# Mutating a minibinder against a bacterial folate-pathway kinase

The starting design was a helical minibinder of 64 residues, modelled against bacterial 2-amino-4-hydroxy-6-hydroxymethyldihydropteridine diphosphokinase, an enzyme of folate synthesis.

Target sequence: MARALIGLGSNLGDGRQNLLAAWHQLGATPEINLDRLSQPYRSKPLGYDSPHWFTNAVGFVNTKLTPTTLLARLLAVEKALGRDRRIGLDRIIDLDLLDYDGRLVHEADLTLPHPGIPHRLFVLAPLARLAPDWRHPVYKESAAQLLARLHDPDQEATPLDWPAGEPRP

Starting binder: MRLSNREIIELYDKVMRKEISRAEREELLRRVVEDYEANGGGYRNRQVRRFAEEMVYEYRKMQR

Backbone model:
């Protein structure tokens, strides 16, 4: 079993429900066991202009799938839930493989650890709260340490709650 | 000369750390914009495409 860190994002439709639907569909995969899901965060779009703010979360799963097979499963879940619609850069659901048991991967279609982790508030903020003992496999720093070094006034991310009546993941 | 996936990723980390001068950062971002425009935004690797798009946005923001 490997422990993988998944990034989840949505800025179209009901963001929290979209993240929960994606999370549960991942868990329906026989080779994937859900471990923990962070609280959702409302975040400002990064890297383009949009009036639609994001809902983001990070989560851990345990899996026997290889990194590339896990990525393919993430893309399949995106397609199933988003109907493969592209409206500019806005998305019903976006799933990223962020870390896979601290492995360094450099494939044509996948780089791990995800190069965005040290620079993205919408990853570091929920990760620091979810897993204080997680360490970046290259920098050897916790998410909180990386977060303390992140200085970008254009980024915003604030915690939300999952919808009322939902069980904690 | 096109930038490889590895070069895009290395440039992304360097420019987003903001530990280089503004002028150096602007020059590196300009190289990415030139590659992006020459490629028509058609990067095969989804991670690389998104990093390139983010860096293009950063460059254009600096020009405002």
């Amino acid at each position: 079993m490997a422990r993988a860190l998944i990034g989840l994002g949505s800025n179209l439709g009901d963001g929290r429900q979209n993240l929960l639907a994606a999370w549960h569909q991942l868990g329906a995969t026989p080779e994937i066991n859900l471990d923990r899901l962070s609280q959702p965060y409302r975040s400002k779009p990064l890297g383009y202009d949009s009036p639609h703010w994001f809902t983001n979360a990070v989560g851990f799963v345990n899996t026997k799938l290889t990194p590339t097979t896990l990525l393919a499963r993430l893309l399949a879940v995106e397609k199933a839930l988003g109907r493969d619609r592209r409206i500019g850069l806005d998305r019903i659901i976006d799933l990223d493989l962020l870390d896979y048991d601290g492995r360094l991967v450099h494939e044509a279609d996948l780089t791990l650890p995800h190069p965005g982790i040290p620079h993205r508030l919408f990853v570091l903020a929920p990760l620091a709260r979810l897993a204080p003992d997680w360490r970046h496999p290259v920098y050897k720093e916790s998410a909180a340490q990386l977060l303390a070094r992140l200085h970008d006034p254009d980024q915003e991310a604030t915690p939300l709650d999952w919808p009322a009546g939902e069980p904690r993941p | 000369m096109r930038l490889s996936n590895r070069e895009i990723i290395e440039l992304y980390d360097k420019v987003m750390r903001k530990e280089i001068s503004r002028a150096e950062r602007e020059e590196l971002l300009r190289r990415v914009v030139e590659d992006y425009e020459a490629n028509g935004g058609g990067y095969r690797n989804r991670q690389v495409r998104r990093f390139a798009e983010e860096m293009v946005y950063e460059y254009r923001k600096m020009q405002r």

The binder met the target mainly through its first and third helices. Helix 1 lay along the target's Thr111, Pro115 and His119 and reached Tyr139. Helix 3 ran from the target's Glu78, Asp94 and Asp96, past His114 and Pro115, to the loop spanning Leu46 to Asp49.

All structures and binding effects here are model predictions, so experiments might show something different. Each mutant was built on the template, meaning the best design so far, and compared with it. Mutations always refer to the binder.

## Mutant 1: F51W

F51W was predicted to diminish binding sharply. The binder's Phe51, in helix 3, rested against the target's His114 and Pro115, and tryptophan kept those partners. Elsewhere, binder Glu19 gained a salt bridge to target Arg149, but Asp13 and Gln47 lost their hydrogen bonds to the target's His119 and Thr111 backbone, respectively. The larger ring may have nudged both helices out of place.

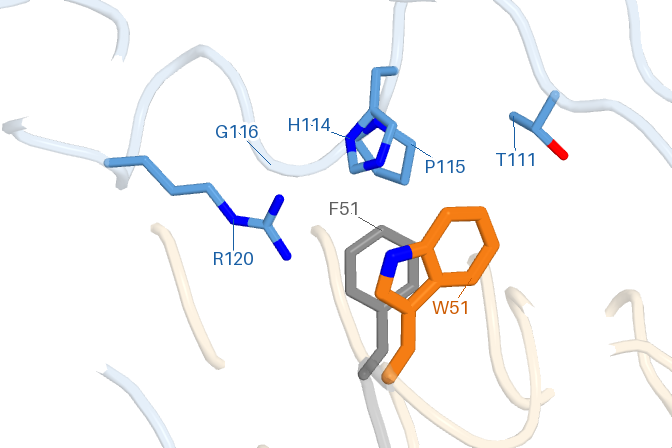
F51W near the target's His114 and Pro115, with the old side chain in gray, the new one in orange and target residues in blue. Each close-up shows one of several predicted models, with close polar atoms joined by dashes; the discussion ignores those that don't recur across predictions.

## Mutant 2: R46S

R46S ranked far lower than the template. From helix 3, Arg46 had formed salt bridges with the target's Glu78, Asp94 and Asp96 and a hydrogen bond to the backbone of Leu95. Serine, short and neutral, only grazed target Arg85, and binder Tyr57 also stopped packing against target Asp49. The acidic cluster seemed to need a long, positively charged partner.

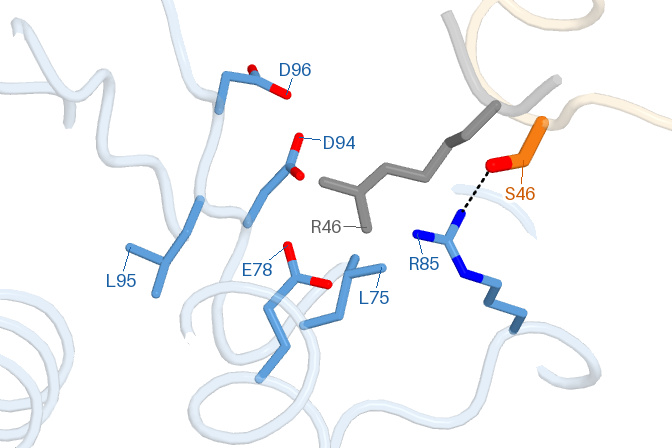
R46S among the target's Glu78, Arg85, Asp94, Leu95 and Asp96.

## Mutant 3: D13N

With D13N, predicted binding was essentially unchanged. Asp13, in helix 1, had hydrogen-bonded to the target's His119 and Tyr139. Asparagine, similar in shape but uncharged, kept only the bond to His119. Neither the negative charge nor this link to Tyr139 appeared essential, and the template stayed as it was.

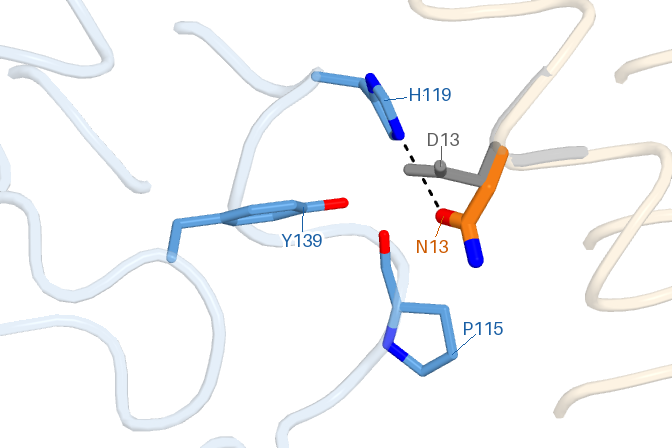
D13N beside the target's Pro115, His119 and Tyr139.

## Mutant 4: R17P and Q47R

Together, R17P and Q47R were expected to reduce affinity greatly. In helix 1, Arg17 had lain against the target's His119 and Tyr139, hydrogen-bonding to the latter. In helix 3, Gln47 had packed against target Thr111 and bonded to its backbone. The mutant could not be placed reliably on the target. Proline may have distorted the helix, or arginine may have fitted poorly in glutamine's space, but their effects could not be separated.

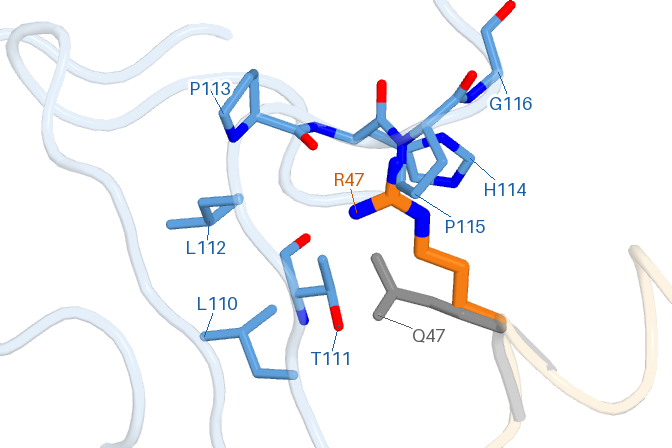
Q47R, with the mutant overlaid on the earlier design's pose, near target residues Leu110 to Gly116.

## Mutant 5: R50Y

R50Y underperformed in silico. Arg50, one helical turn from Arg46, had formed salt bridges with the target's Asp94 and Asp96, despite lying near the like-charged target Arg91. Tyrosine made only glancing contact with Arg91 and Asp94. Any relief from repulsion apparently failed to pay for the lost attraction to the aspartates.

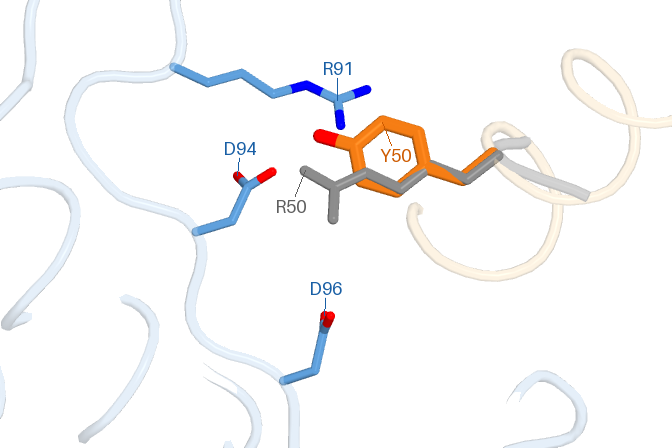
R50Y facing the target's Arg91, Asp94 and Asp96.

## Mutant 6: F51H

Predicted binding was reduced by F51H. Histidine still touched the target's Pro115 but, unlike phenylalanine, no longer packed against His114. Farther along helix 3, Glu54 lost its contact with target Gly47. A polar ring may have been a poor match for proline's hydrocarbon surface, since burying its nitrogens without hydrogen-bond partners is costly.

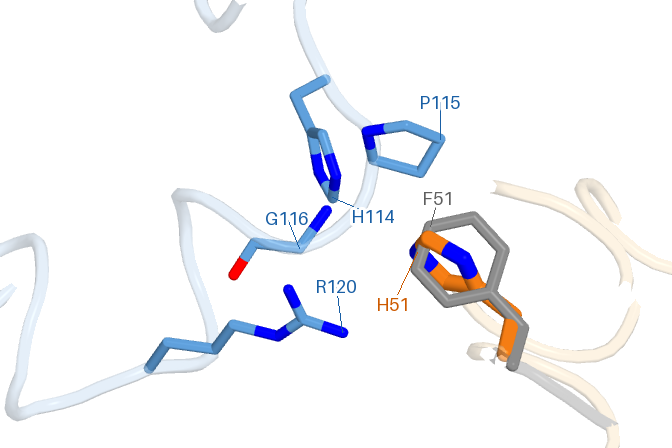
F51H near the target's His114, Pro115, Gly116 and Arg120.

## Mutant 7: E53R

E53R was predicted to boost binding and became the new template. Glu53, in helix 3, had only skimmed the target's Gly47 and Leu89. Arginine packed against Leu89, and binder Arg46 gained contact with target Leu75. No new salt bridge to the target appeared, so the benefit may have come from arginine's longer hydrocarbon stem covering the leucine.

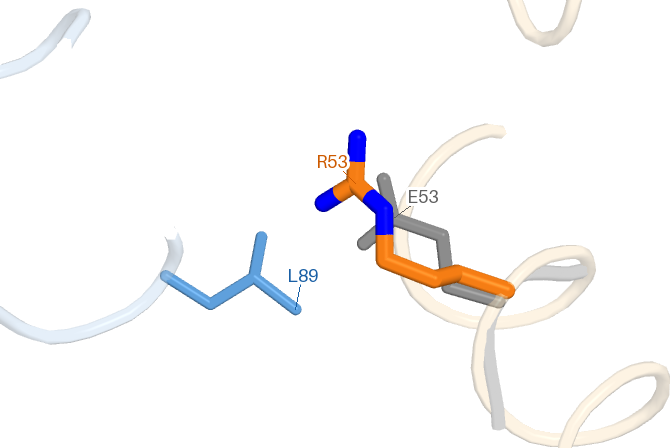
E53R next to the target's Leu89.

## Mutant 8: F51D and Y57I

The combination of F51D and Y57I ranked far below the E53R template. Phe51 had covered the target's His114 and Pro115. Tyr57, later in helix 3, had lain along the target's Gly47, Tyr48 and Asp49 and hydrogen-bonded to Asp49. No dependable binding arrangement emerged for the mutant. Aspartate put a charge at a packing site, while isoleucine lacked tyrosine's flat ring and hydroxyl; either or both could have been responsible.

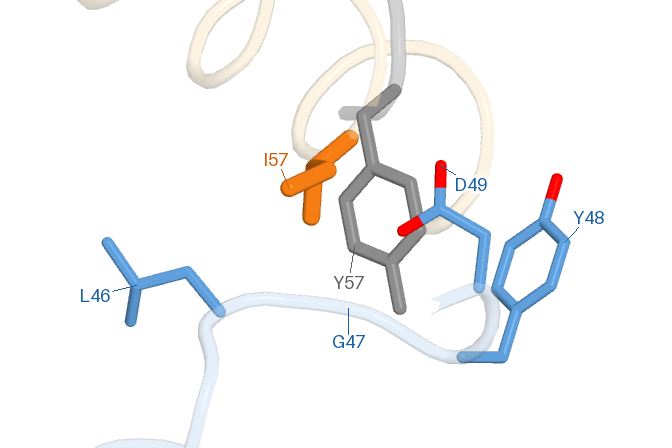
Y57I alongside the target's Leu46, Gly47, Tyr48 and Asp49.

## Mutant 9: R64Q

R64Q left predicted binding about where it was. Position 64 was the binder's last residue, just beyond helix 3, and neither arginine nor glutamine made lasting contact with the target in this comparison. That probably explained why removing the charge mattered so little. The mutation was not kept.

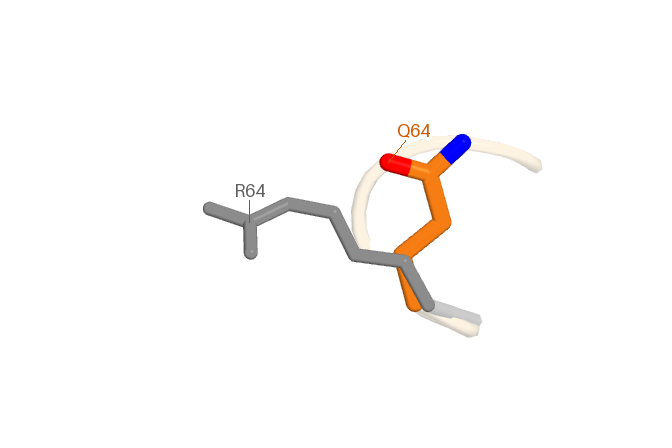
R64Q, with no target residue close enough to be drawn.

## Mutant 10: R46Q and F51W

Pairing R46Q with F51W was predicted to diminish binding severely, and the position of the binder became uncertain. Glutamine could not supply the charge that Arg46 had offered the target's Glu78, Asp94 and Asp96, while tryptophan added bulk where Phe51 had met His114 and Pro115. Both positions had already proved sensitive alone, so neither mutation could take all the blame.

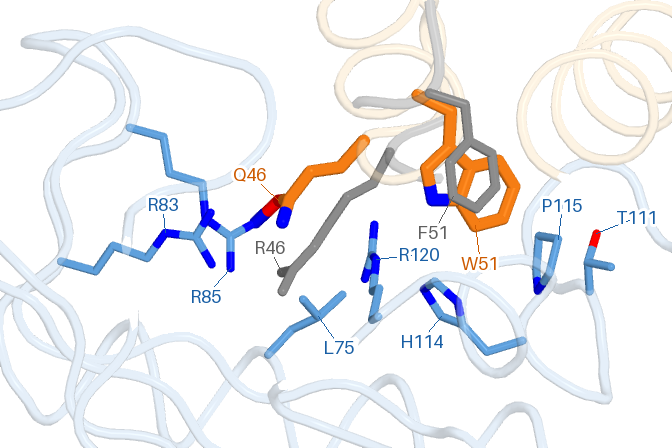
R46Q and F51W, with target residues including Leu75, Arg85, His114 and Pro115.

## Mutant 11: F51W

Tried alone on the E53R template, F51W ranked lower. Tryptophan added target Thr111 to its contacts with His114 and Pro115. Binder Tyr12 also gained hydrogen bonds to target His119 and Arg120, and binder Arg17 reached Pro118. However, Asp13 lost its bond to target His119, and Arg46 let go of target Asp96 and the Leu95 backbone. As in mutant 1, the bulky ring seemed to unsettle polar contacts elsewhere, here outweighing the additions.

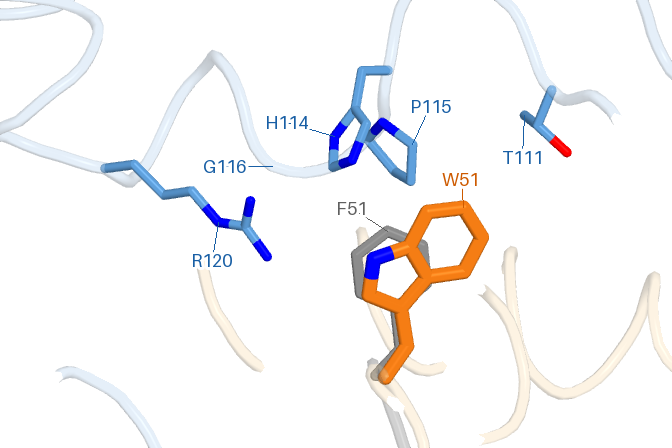
F51W near the target's Thr111, His114, Pro115 and Arg120.

## Mutant 12: R46E

R46E was expected to reduce affinity. Glutamate held no stable contact with the target, giving up arginine's salt bridges, its bond to the Leu95 backbone and its packing against Leu75. The neighbouring binder residues Asn45 and Gln47 also stopped packing against target Asp109 and Thr111, respectively. As with serine, the likeliest cause was the loss of a positive partner for the acidic cluster.

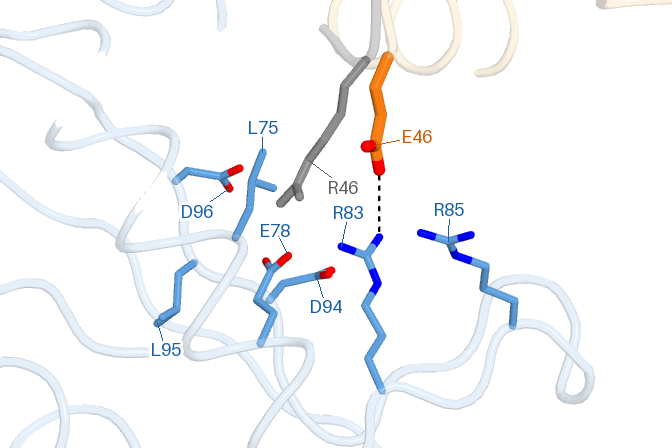
R46E among the target's Leu75, Glu78, Asp94, Leu95 and Asp96.

## Mutant 13: Q47F

Q47F underperformed badly in silico. In this template, Gln47 packed against the target's Thr111 and His114 and hydrogen-bonded to the Thr111 backbone. Phenylalanine, whose side chain cannot make that bond, contacted target Leu71 instead. Binder Asn45 lost its packing against target Asp109, and Arg46 lost Leu75 and Asp96. Glutamine's amide may therefore have helped seat the whole start of helix 3.

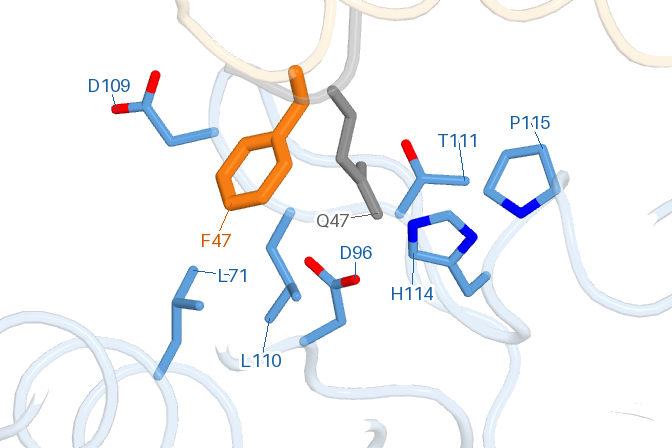
Q47F near the target's Leu71, Asp96, Thr111 and His114.

## Mutant 14: D13H

Predicted binding was improved by D13H, which joined E53R in the template. Like asparagine in mutant 3, histidine kept the hydrogen bond to the target's His119 and gave up the one to Tyr139. Unlike asparagine, it also packed against Pro115. Since the amide had made little difference, the gain probably came from this added ring contact rather than from simply removing the negative charge.

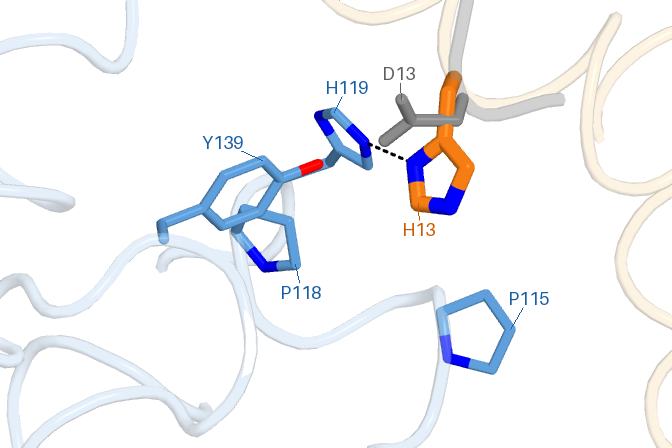
D13H beside the target's Pro115, Pro118, His119 and Tyr139.

## Mutant 15: F51L and R64Q

F51L with R64Q outperformed the template in silico, and both were carried forward. Phe51 had touched the target's His114, Pro115 and Gly116, whereas leucine touched only Pro115. Arg64 had formed a salt bridge with target Asp49 in this template, which glutamine did not replace.

These losses did not explain the improvement. R64Q alone had been neutral on an earlier template, which hinted at F51L, although that mutation was never tried by itself. Leucine may have fitted more comfortably, being less bulky than tryptophan or phenylalanine and less polar than histidine.

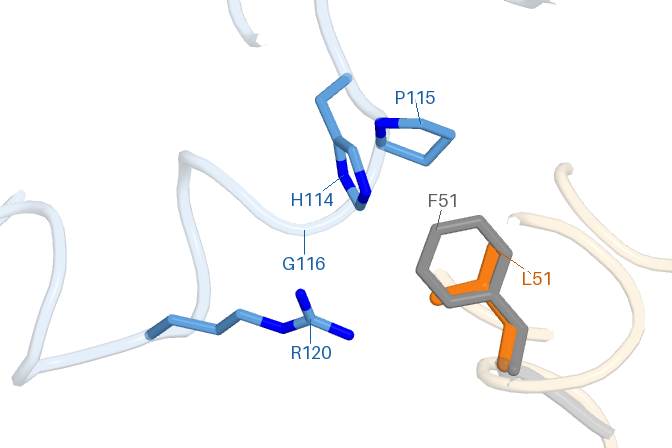
F51L near the target's His114, Pro115, Gly116 and Arg120.

## Mutant 16: A52S

A52S ranked about level with the template and was not retained. Although it sat in helix 3 between two interface residues, position 52 made no persistent target contact as either alanine or serine, so the new hydroxyl had no evident target partner. Binder Arg46 picked up contact with target Leu75, without a noticeable predicted benefit.

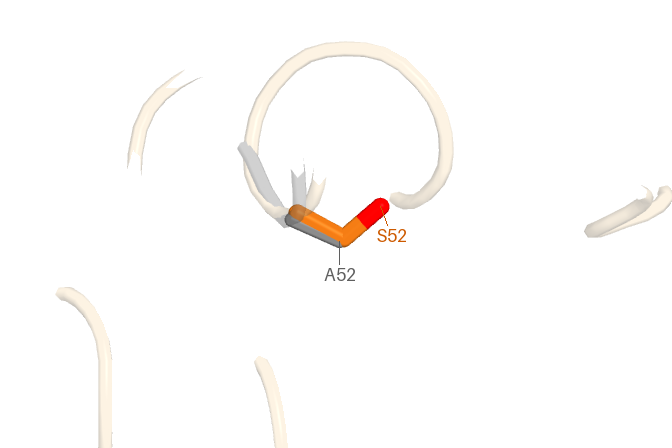
A52S, with no target residue near enough to be shown.

## Mutant 17: Y57H

Y57H was expected to have little effect on affinity. Histidine preserved tyrosine's packing against the target's Gly47 and Tyr48, but lost both the packing and the hydrogen bond with Asp49. A smaller flat ring apparently sufficed along this loop, suggesting that the Asp49 bond was dispensable. The template kept Tyr57.

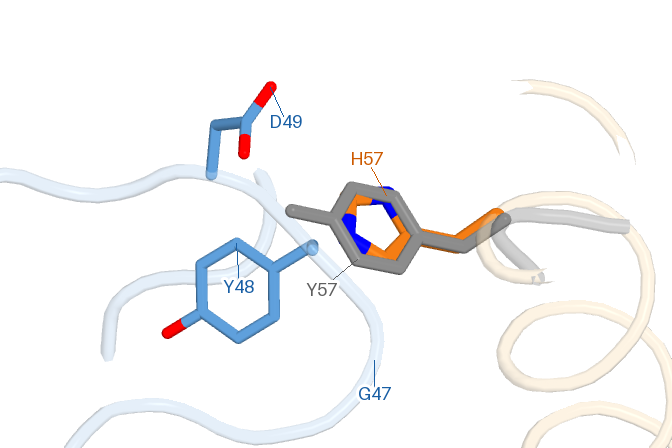
Y57H alongside the target's Gly47, Tyr48 and Asp49.

## The final design

The best design was mutant 15, carrying D13H, F51L, E53R and R64Q. It ranked far higher than the starting design, and its interface was predicted with confidence.

Final binder: MRLSNREIIELYHKVMRKEISRAEREELLRRVVEDYEANGGGYRNRQVRRLAREMVYEYRKMQQ

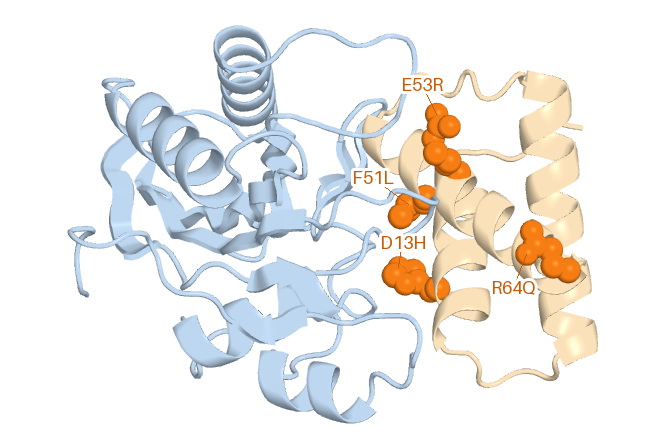
The whole final complex, with the target in pale blue, the binder in pale orange and the side chains that differ from the start as orange spheres.

## What this target wants from a binder

The predictions favored arginines at binder positions 46 and 50, facing the target's Asp94 and Asp96, with Arg46 also reaching Glu78. Beside them, they favored glutamine at 47, hydrogen-bonded to the target's Thr111 backbone.

Around the target's Pro115, fit appeared to matter more than the amount of contact. The preferred design had a moderately sized hydrophobic side chain at binder position 51, and a histidine at 13 that both packed against the proline and bonded to His119. Arginine was favored at 53, covering target Leu89, while either tyrosine or histidine served at 57 along Gly47 and Tyr48. Positions 52 and 64 tolerated the polar replacements tried. Binder residues Ile9, Tyr12, Met16, Glu54 and Lys61 also lined the interface, but were never mutated.

The predictions argued against removing the positive charge at 46 or 50, placing phenylalanine at 47, or putting tryptophan or histidine at 51. They also disfavored R17P with Q47R and F51D with Y57I, though only as pairs.